Scientist: The target is a transcription elongation factor GreA/GreB C-terminal domain-containing protein: MTEGADRPLIWIGRSDYGRLLRAAEWLAARAPEVSALLSGELVRAIVRSDGDLPPMLVRMSSRVLFRRADGMPLEWGELAYPDQPPGDGRVTVASPLGVALLGLREGARMPYVDADGTRRWLSVERVLPA

The starting binder is an antibody Fv: VH: QVQLVQSGAEVKKPGASVKVSCKGSGYNIKFFNIHWVRQAPGQRLEWIGEIDPKNGETKYNQKFKGRVTLTVDISASTAYMELSSLRSEDTAVYYCARSLLKSILAIWGQGTLVTVSS VL: DVVMTQSPLSLPVTPGEPASISCRSSQSLLSSNPLGTVNWYLQKPGQSPQLLIYGASFRRSGVPDRFSGSGSGTDFTLKISRVEAEDVGVYYCMQNLYSPFTFGQGTKVEIK

Computed backbone of the complex, before any changes:
């Protein structure tokens, strides 16, 4: 698949992985397209114990400075599970953007289809711990 | 709520073919692979193959050497397994199962007994 | 084909006591992603198999926490911390890393 051929490797910490699997299962009945996106990332991810993760990694609860495409403004977001309350600056993993951010390192570029159907190349500018 | 309902028991003679249906309800069949597994009396479970309903791609256990064909009719929400050139050793309960992720078989049909006898 | 070997094959238990089932693969099931490892199923008398554990250690939603899975490489274990009467049946391990996917022989758990 074109998206899979261009996608960077992703890493997910063991402590996040179980809850993300439960989120994908929960989403399968409620938002099957998003569940399929999340499941695809969970299947291809490199999973490591939390102490063995590379630095500057987008993890659950990470605050991330990113651009949705070249020439677009920087946006700030905190990556969140679907069951967390909505709030300013949260990017739910139950969204194409949230799935695309998951497991990227600072400096990575990631192709995705935004919620409006537009194909974009996301860039991760800074990753701050939560 | 999510269910897989299979067609009824079948009795066949050696050399015949059988086609077992597996109707999914409570979910969109397009998004999840369907696997087929059988269990001969007193034996372990045996994986037959899987199909991706989105594109029709299949993987088969080589043991069945082109005797098995898996198909899906998305509009009917129904998967099918056809097994040809039946032998008495093919007597088994045949299950369909829906994956969760990566060949993790989460939802199982009720099973279909296929008996092959002369 | 990867051969999956369970022990014991028969496991009589007293309700309230722990139970442990071993599953050994004929080749290593190591991967950078844990989903291609071992799944555990329970087949109750007269029923279809039901998924308990996947990825060696992830409990399926709705499965009681008395069930736990562990292991990596070639050695995998399912534990039941306190067996209940409803836990009787045949337990199967399955590897889903290498095609064809293969099951163990089963372990019959019954109340003694």
């Amino acid at each position: 698949m074109t998206e899979g051929a261009d996608r960077p490797l992703i890493w997910i910490g063991r402590s996040d992985y179980g809850r993300l699997l439960r989120a994908a299962e929960w989403l399968a009945a409620r938002a099957p397209e998003v569940s399929a996106l999340l499941s695809g990332e969970l299947v291809r991810a490199i999973v490591r114990s939390d102490g063995d993760l590379p630095p500057m990694l987008v993890r659950m609860s990470s605050r991330v400075l990113f651009r949705r495409a070249d020439g677009m403004p920087l946006e700030w977001g905190e990556l969140a599970y679907p069951d967390q309350p909505p709030g300013d600056g949260r990017v739910t993993v139950a969204s194409p953007l949230g799935v695309a951010l998951l497991g990227l390192r600072e400096g990575a570029r990631m192709p995705y289809v935004d919620a409006d159907g537009t194909r974009r190349w996301l860039s991760v500018e800074r990753v701050l711990p939560a | 709520q999510v269910q897989l309902v299979q067609s009824g028991a079948e009795v066949k003679k050696p050399g015949a073919s059988v086609k077992v249906s597996c109707k999914g309800s409570g979910y969109n069949i397009k998004f999840f692979n369907i696997h087929w597994v059988r269990q001969a009396p007193g034996q372990r479970l045996e994986w037959i193959g899987e199909i991706d309903p989105k594109n029709g791609e299949t993987k088969y256990n080589q043991k069945f050497k082109g005797r098995v064909t898996l198909t899906v009719d998305i509009s009917a929400s129904t998967a099918y397994m056809e097994l040809s050139s039946l032998r008495s050793e093919d007597t088994a309960v045949y299950y369909c199962a829906r994956s969760l992720l990566k060949s993790i078989l989460a939802i199982w049909g009720q099973g279909t007994l296929v008996t092959v006898s002369s | 084909d990867v051969v999956m070997t369970q022990s014991p094959l028969s496991l009589p238990v007293t309700p309230g006591e722990p139970a442990s089932i071993s599953c050994r693969s004929s080749q290593s099931l190591l991967s950078s992603n844990p989903l291609g490892t071992v799944n555990w199923y329970l087949q109750k008398p007269g029923q279809s198999p039901q998924l308990l554990i996947y990825g060696a250690s992830f409990r399926r939603s709705g499965v009681p926490d008395r069930f736990s899975g562990s292991g990596s490489g070639t050695d995998f274990t399912l534990k039941i911390s306190r067996v209940e009467a409803e836990d009787v049946g045949v337990y199967y391990c399955m590897q889903n890393l290498y095609s064809p996917f293969t099951f163990g022989q089963g372990t019959k758990v019954e109340i003694k």

How does it sit?

Colleague: All structures and binding changes here are computed, not measured. Numbering is sequential along each chain. HC and LC mark the binder's heavy and light chains, and unprefixed residues are the target's.

In CDR-L1, LC N33 hydrogen-bonds to Y17 and the backbone of L42, V43 and A45, while LC S32 pairs backbones with V47. LC P34, LC L35, LC Y54 and LC F58 cover the patch around Y17 and L21, and LC R60 forms a salt bridge with E25. CDR-H3 meets E25, S39 and V43, and HC F31 in CDR-H1 rests on E33 and A36.

Scientist: Do HC L101I, LC L35D and LC S57T push affinity up or down?

Colleague: Far down, by prediction, with no reliable placement. LC L35 lies against Y17, L21 and V43, where burying a charge is probably costly, though the other substitutions may contribute.

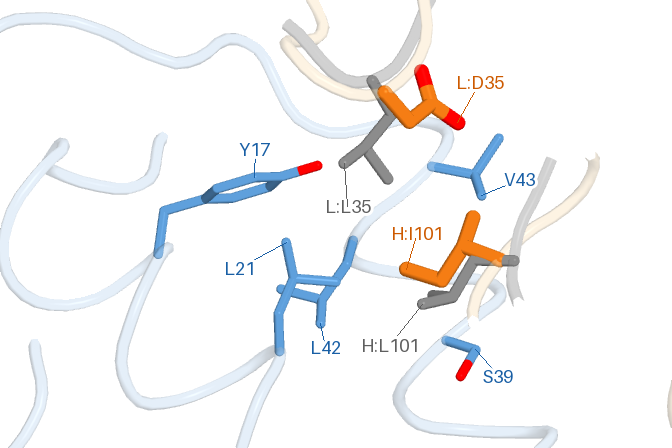
HC L101I and LC L35D near Y17, L21 and V43, with old side chains gray, new ones orange and target residues blue. Throughout, dashed lines are the polar contacts of just the one model drawn; the discussion ignores those that don't recur across predictions.

Scientist: How would HC K102D, LC F58V and LC R60K change the interaction?

Colleague: They are predicted to weaken it greatly, leaving its geometry uncertain. Valine may be too small to replace the CDR-L2 ring over Y17, G18 and L21, but the residues meeting V43 and E25 change too.

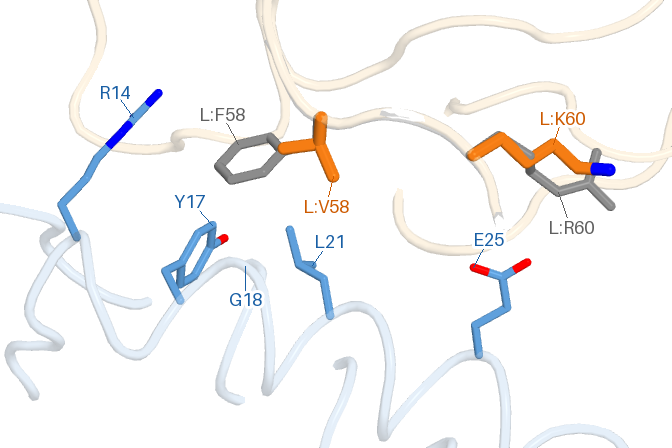
LC F58V and LC R60K overlaid on the earlier pose near Y17, L21 and E25.

Scientist: After HC F32Y, LC Y54F and LC F58Y, how well does it bind?

Colleague: Much less well, by prediction, with no dependable structure. Each substitution only adds or removes a hydroxyl, on rings that graze A28 or lean on L21. The contacts don't explain so large a loss.

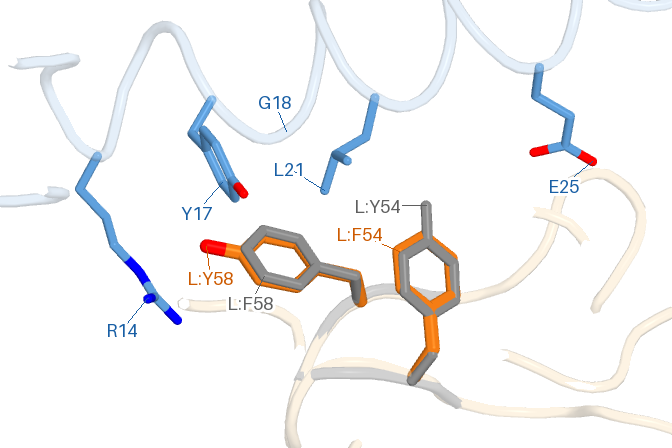
LC F58Y and LC Y54F overlaid on the earlier pose near Y17 and L21.

Scientist: Is the design with HC K102M and LC L35W a stronger binder than the working design?

Colleague: No, it is modelled as far weaker and has no clear docking. Both original residues touch V43. Tryptophan may overfill the leucine's space beside Y17 and L21, though its effect isn't isolated.

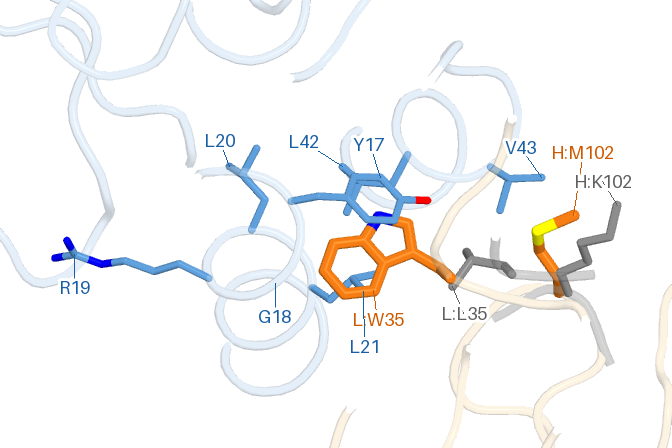
LC L35W and HC K102M overlaid on the earlier pose near Y17, L21 and V43.

Scientist: I'd welcome your opinion on whether HC F31Y moves affinity up or down.

Colleague: Neither direction, the prediction suggests. The ring keeps E33 but loses A36, and the hydroxyl gains no evident partner. Phenylalanine stays.

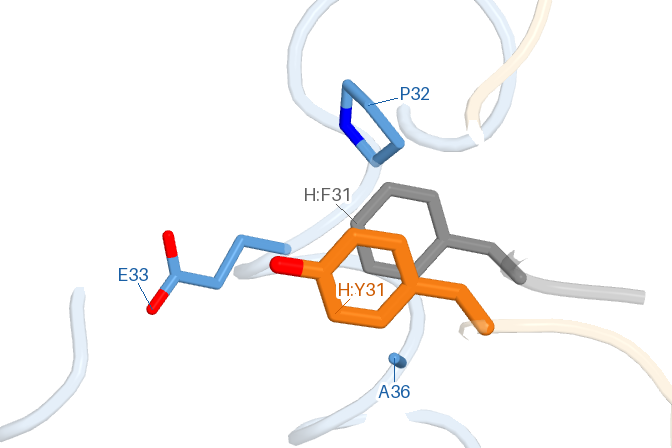
HC F31Y beside P32, E33 and A36.

Scientist: How would LC A56N with LC F58I change the interaction?

Colleague: The expected effect is a severe weakening, with no trustworthy pose. LC A56 has no stable contact, whereas LC F58 covers Y17, G18 and L21. Branched isoleucine may fit there less well than a flat ring.

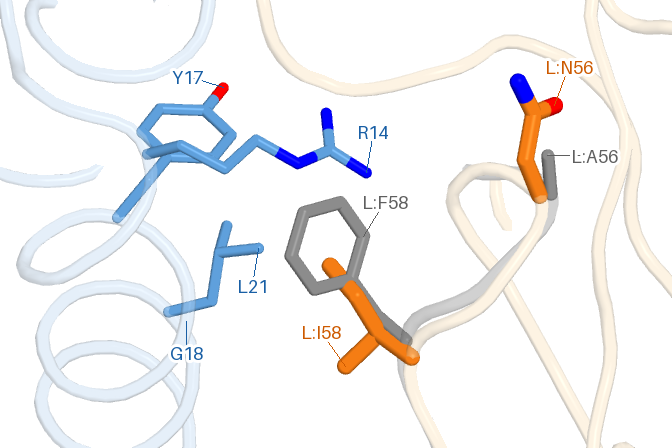
LC F58I and LC A56N overlaid on the earlier pose near Y17, G18 and L21.

Scientist: After HC L100R, LC S32W and LC N33Y, how well does it bind?

Colleague: Far less well, as computed, and its position is unclear. Tyrosine probably cannot reproduce the hydrogen bonds of LC N33's compact amide. Extra bulk beside I46 or E25 could also hurt.

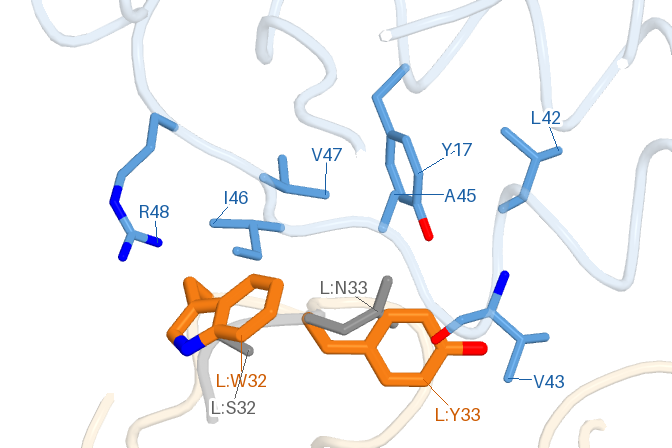
LC S32W and LC N33Y overlaid on the earlier pose near Y17, V43 and I46.

Scientist: Does HC F31P with HC L100Q make a stronger binder?

Colleague: No, a weaker one is predicted. Proline keeps E33 and trades A36 for P32, while glutamine still lies against E25. Losing nonpolar surface at either position may be responsible.

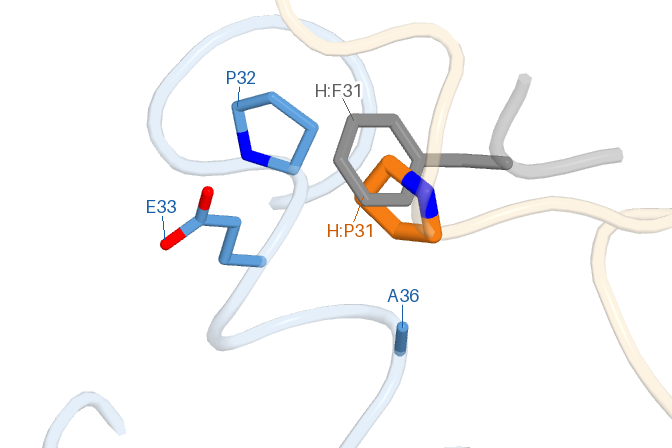
HC F31P beside P32, E33 and A36.

Scientist: Which way do HC L100N and LC S57R push affinity?

Colleague: Sharply down in the prediction, with no settled arrangement. Asparagine may lose leucine's fit against E25, or arginine may intrude where serine has no lasting contact. The starting sequence remains the working design.

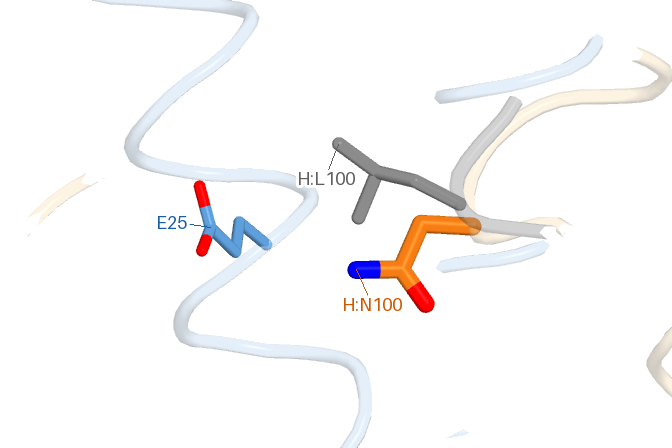
HC L100N overlaid on the earlier pose beside E25.

Scientist: How would HC L101F with LC G36R change the interaction?

Colleague: They are predicted to strengthen it, and both enter the working design. Leucine touches S39 and V43, whereas phenylalanine reaches L21, A24 and S39, plausibly covering more nonpolar surface. The arginine finds no consistent partner but could act indirectly.

LC Y54 gains a hydrogen bond to E25. Meanwhile, HC K102 loosens from V43, and the bonds from LC S32 to V47 and LC N33 to Y17 disappear.

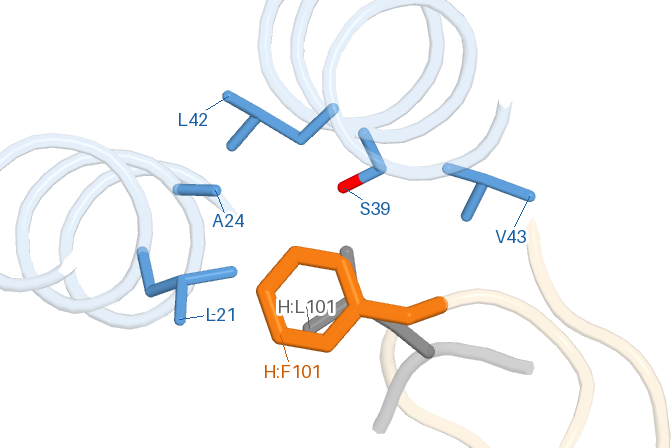
HC L101F among L21, A24, S39 and V43.

Scientist: After HC F31Y on this background, how well does it bind?

Colleague: About as well as before, by prediction. Either ring meets P32, E33 and A36, so the hydroxyl seems to add little. LC Y54 loses contact with L21, and the substitution isn't kept.

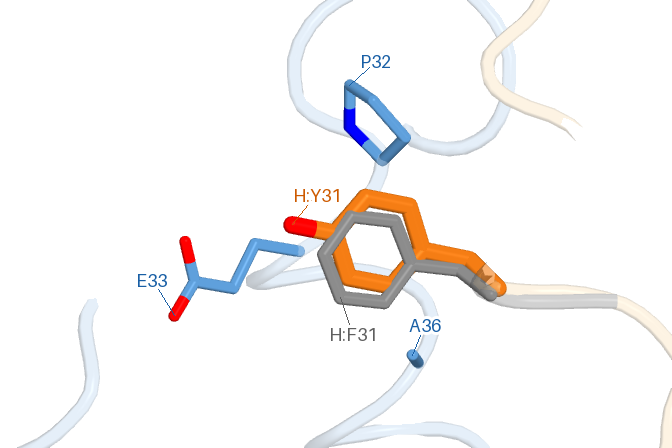
HC F31Y near P32, E33 and A36.

Scientist: Is the HC S103I design stronger than the working design?

Colleague: Yes, it is modelled as stronger and carries forward. Serine has no regular contact, but isoleucine settles against V43, a natural hydrophobic pairing. LC S32 regains I46 and its V47 bond, and LC N33 bonds to Y17 again, suggesting that CDR-L1 sits better. That apparently outweighs contacts lost from HC F32 to P32, LC Y54 to L21 and LC F58 to G18.

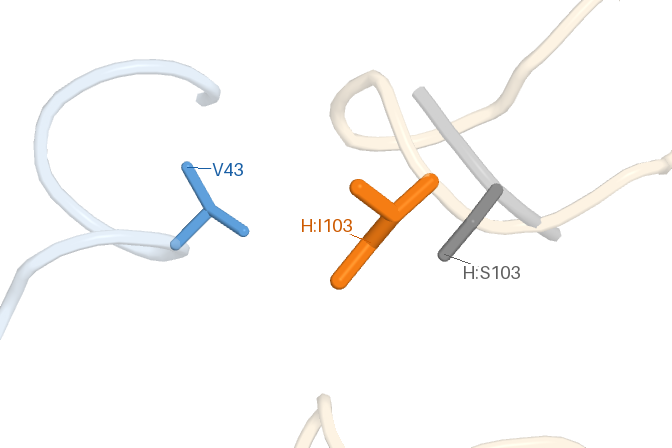
HC S103I beside V43.

Scientist: Do HC K102E, LC S32D and LC R60H push affinity up or down?

Colleague: Up, as computed, and all three are kept. LC D32 preserves the I46 contact and V47 bond while adding a salt bridge to R48. Like their predecessors, HC E102 only brushes G40 and V43, and LC H60 only grazes E25. The salt bridge is a plausible cause, but no design isolates it.

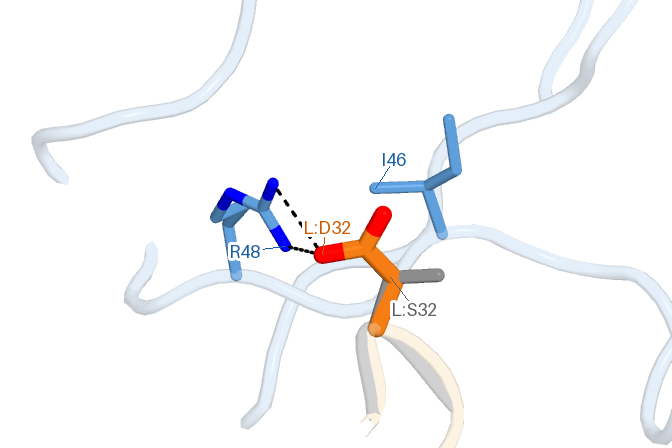
LC S32D beside I46 and R48.

Scientist: How would HC F31N with HC F101M change the interaction?

Colleague: They are expected to weaken it, so neither is kept. Asparagine retains E33 but gives up P32 and A36. Methionine keeps L21, A24 and S39 and adds L42, while LC Y54 and LC H60 gain contacts with E25. The lost CDR-H1 ring looks the likelier cause, though methionine may share responsibility.

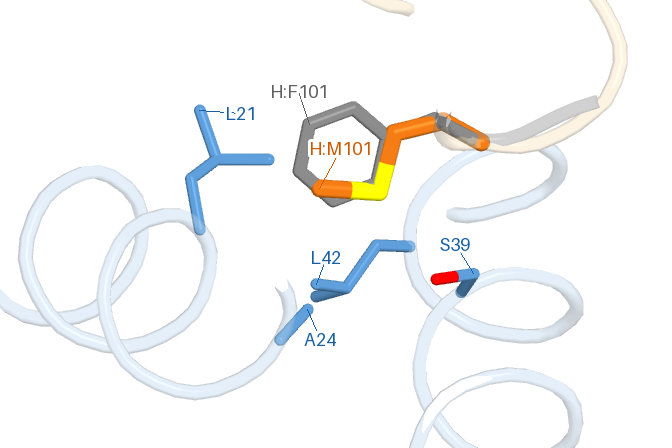
HC F101M among L21, A24, S39 and L42.

Scientist: Which design is best overall?

Colleague: The one carrying HC L101F, HC K102E, HC S103I, LC S32D, LC G36R and LC R60H. Its interface is confidently modelled, and it is predicted to bind far better than the start: VH: QVQLVQSGAEVKKPGASVKVSCKGSGYNIKFFNIHWVRQAPGQRLEWIGEIDPKNGETKYNQKFKGRVTLTVDISASTAYMELSSLRSEDTAVYYCARSLFEIILAIWGQGTLVTVSS VL: DVVMTQSPLSLPVTPGEPASISCRSSQSLLSDNPLRTVNWYLQKPGQSPQLLIYGASFRHSGVPDRFSGSGSGTDFTLKISRVEAEDVGVYYCMQNLYSPFTFGQGTKVEIK

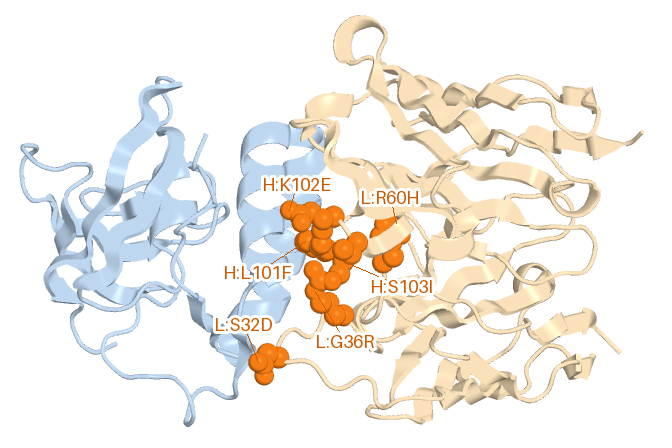
The final complex, with the target pale blue, the binder pale orange and changed side chains as orange spheres.

Scientist: What does this target want from a binder?

Colleague: The predictions favor nonpolar cover for its helices: HC F101, LC L35 and LC F58 around L21, HC I103 against V43, HC L100 alongside E25, and an aromatic ring at HC 31. Of the gains, only HC S103I is isolated. They also favor precise polar partners: LC N33 for Y17 and the target backbone, LC Y54 for E25, and an acidic LC 32 near R48.

They argue against charge or bulk at LC 35, polar replacements for HC L100, removing the HC 31 ring, and replacing LC N33 or LC F58, although each warning rests on combined substitutions.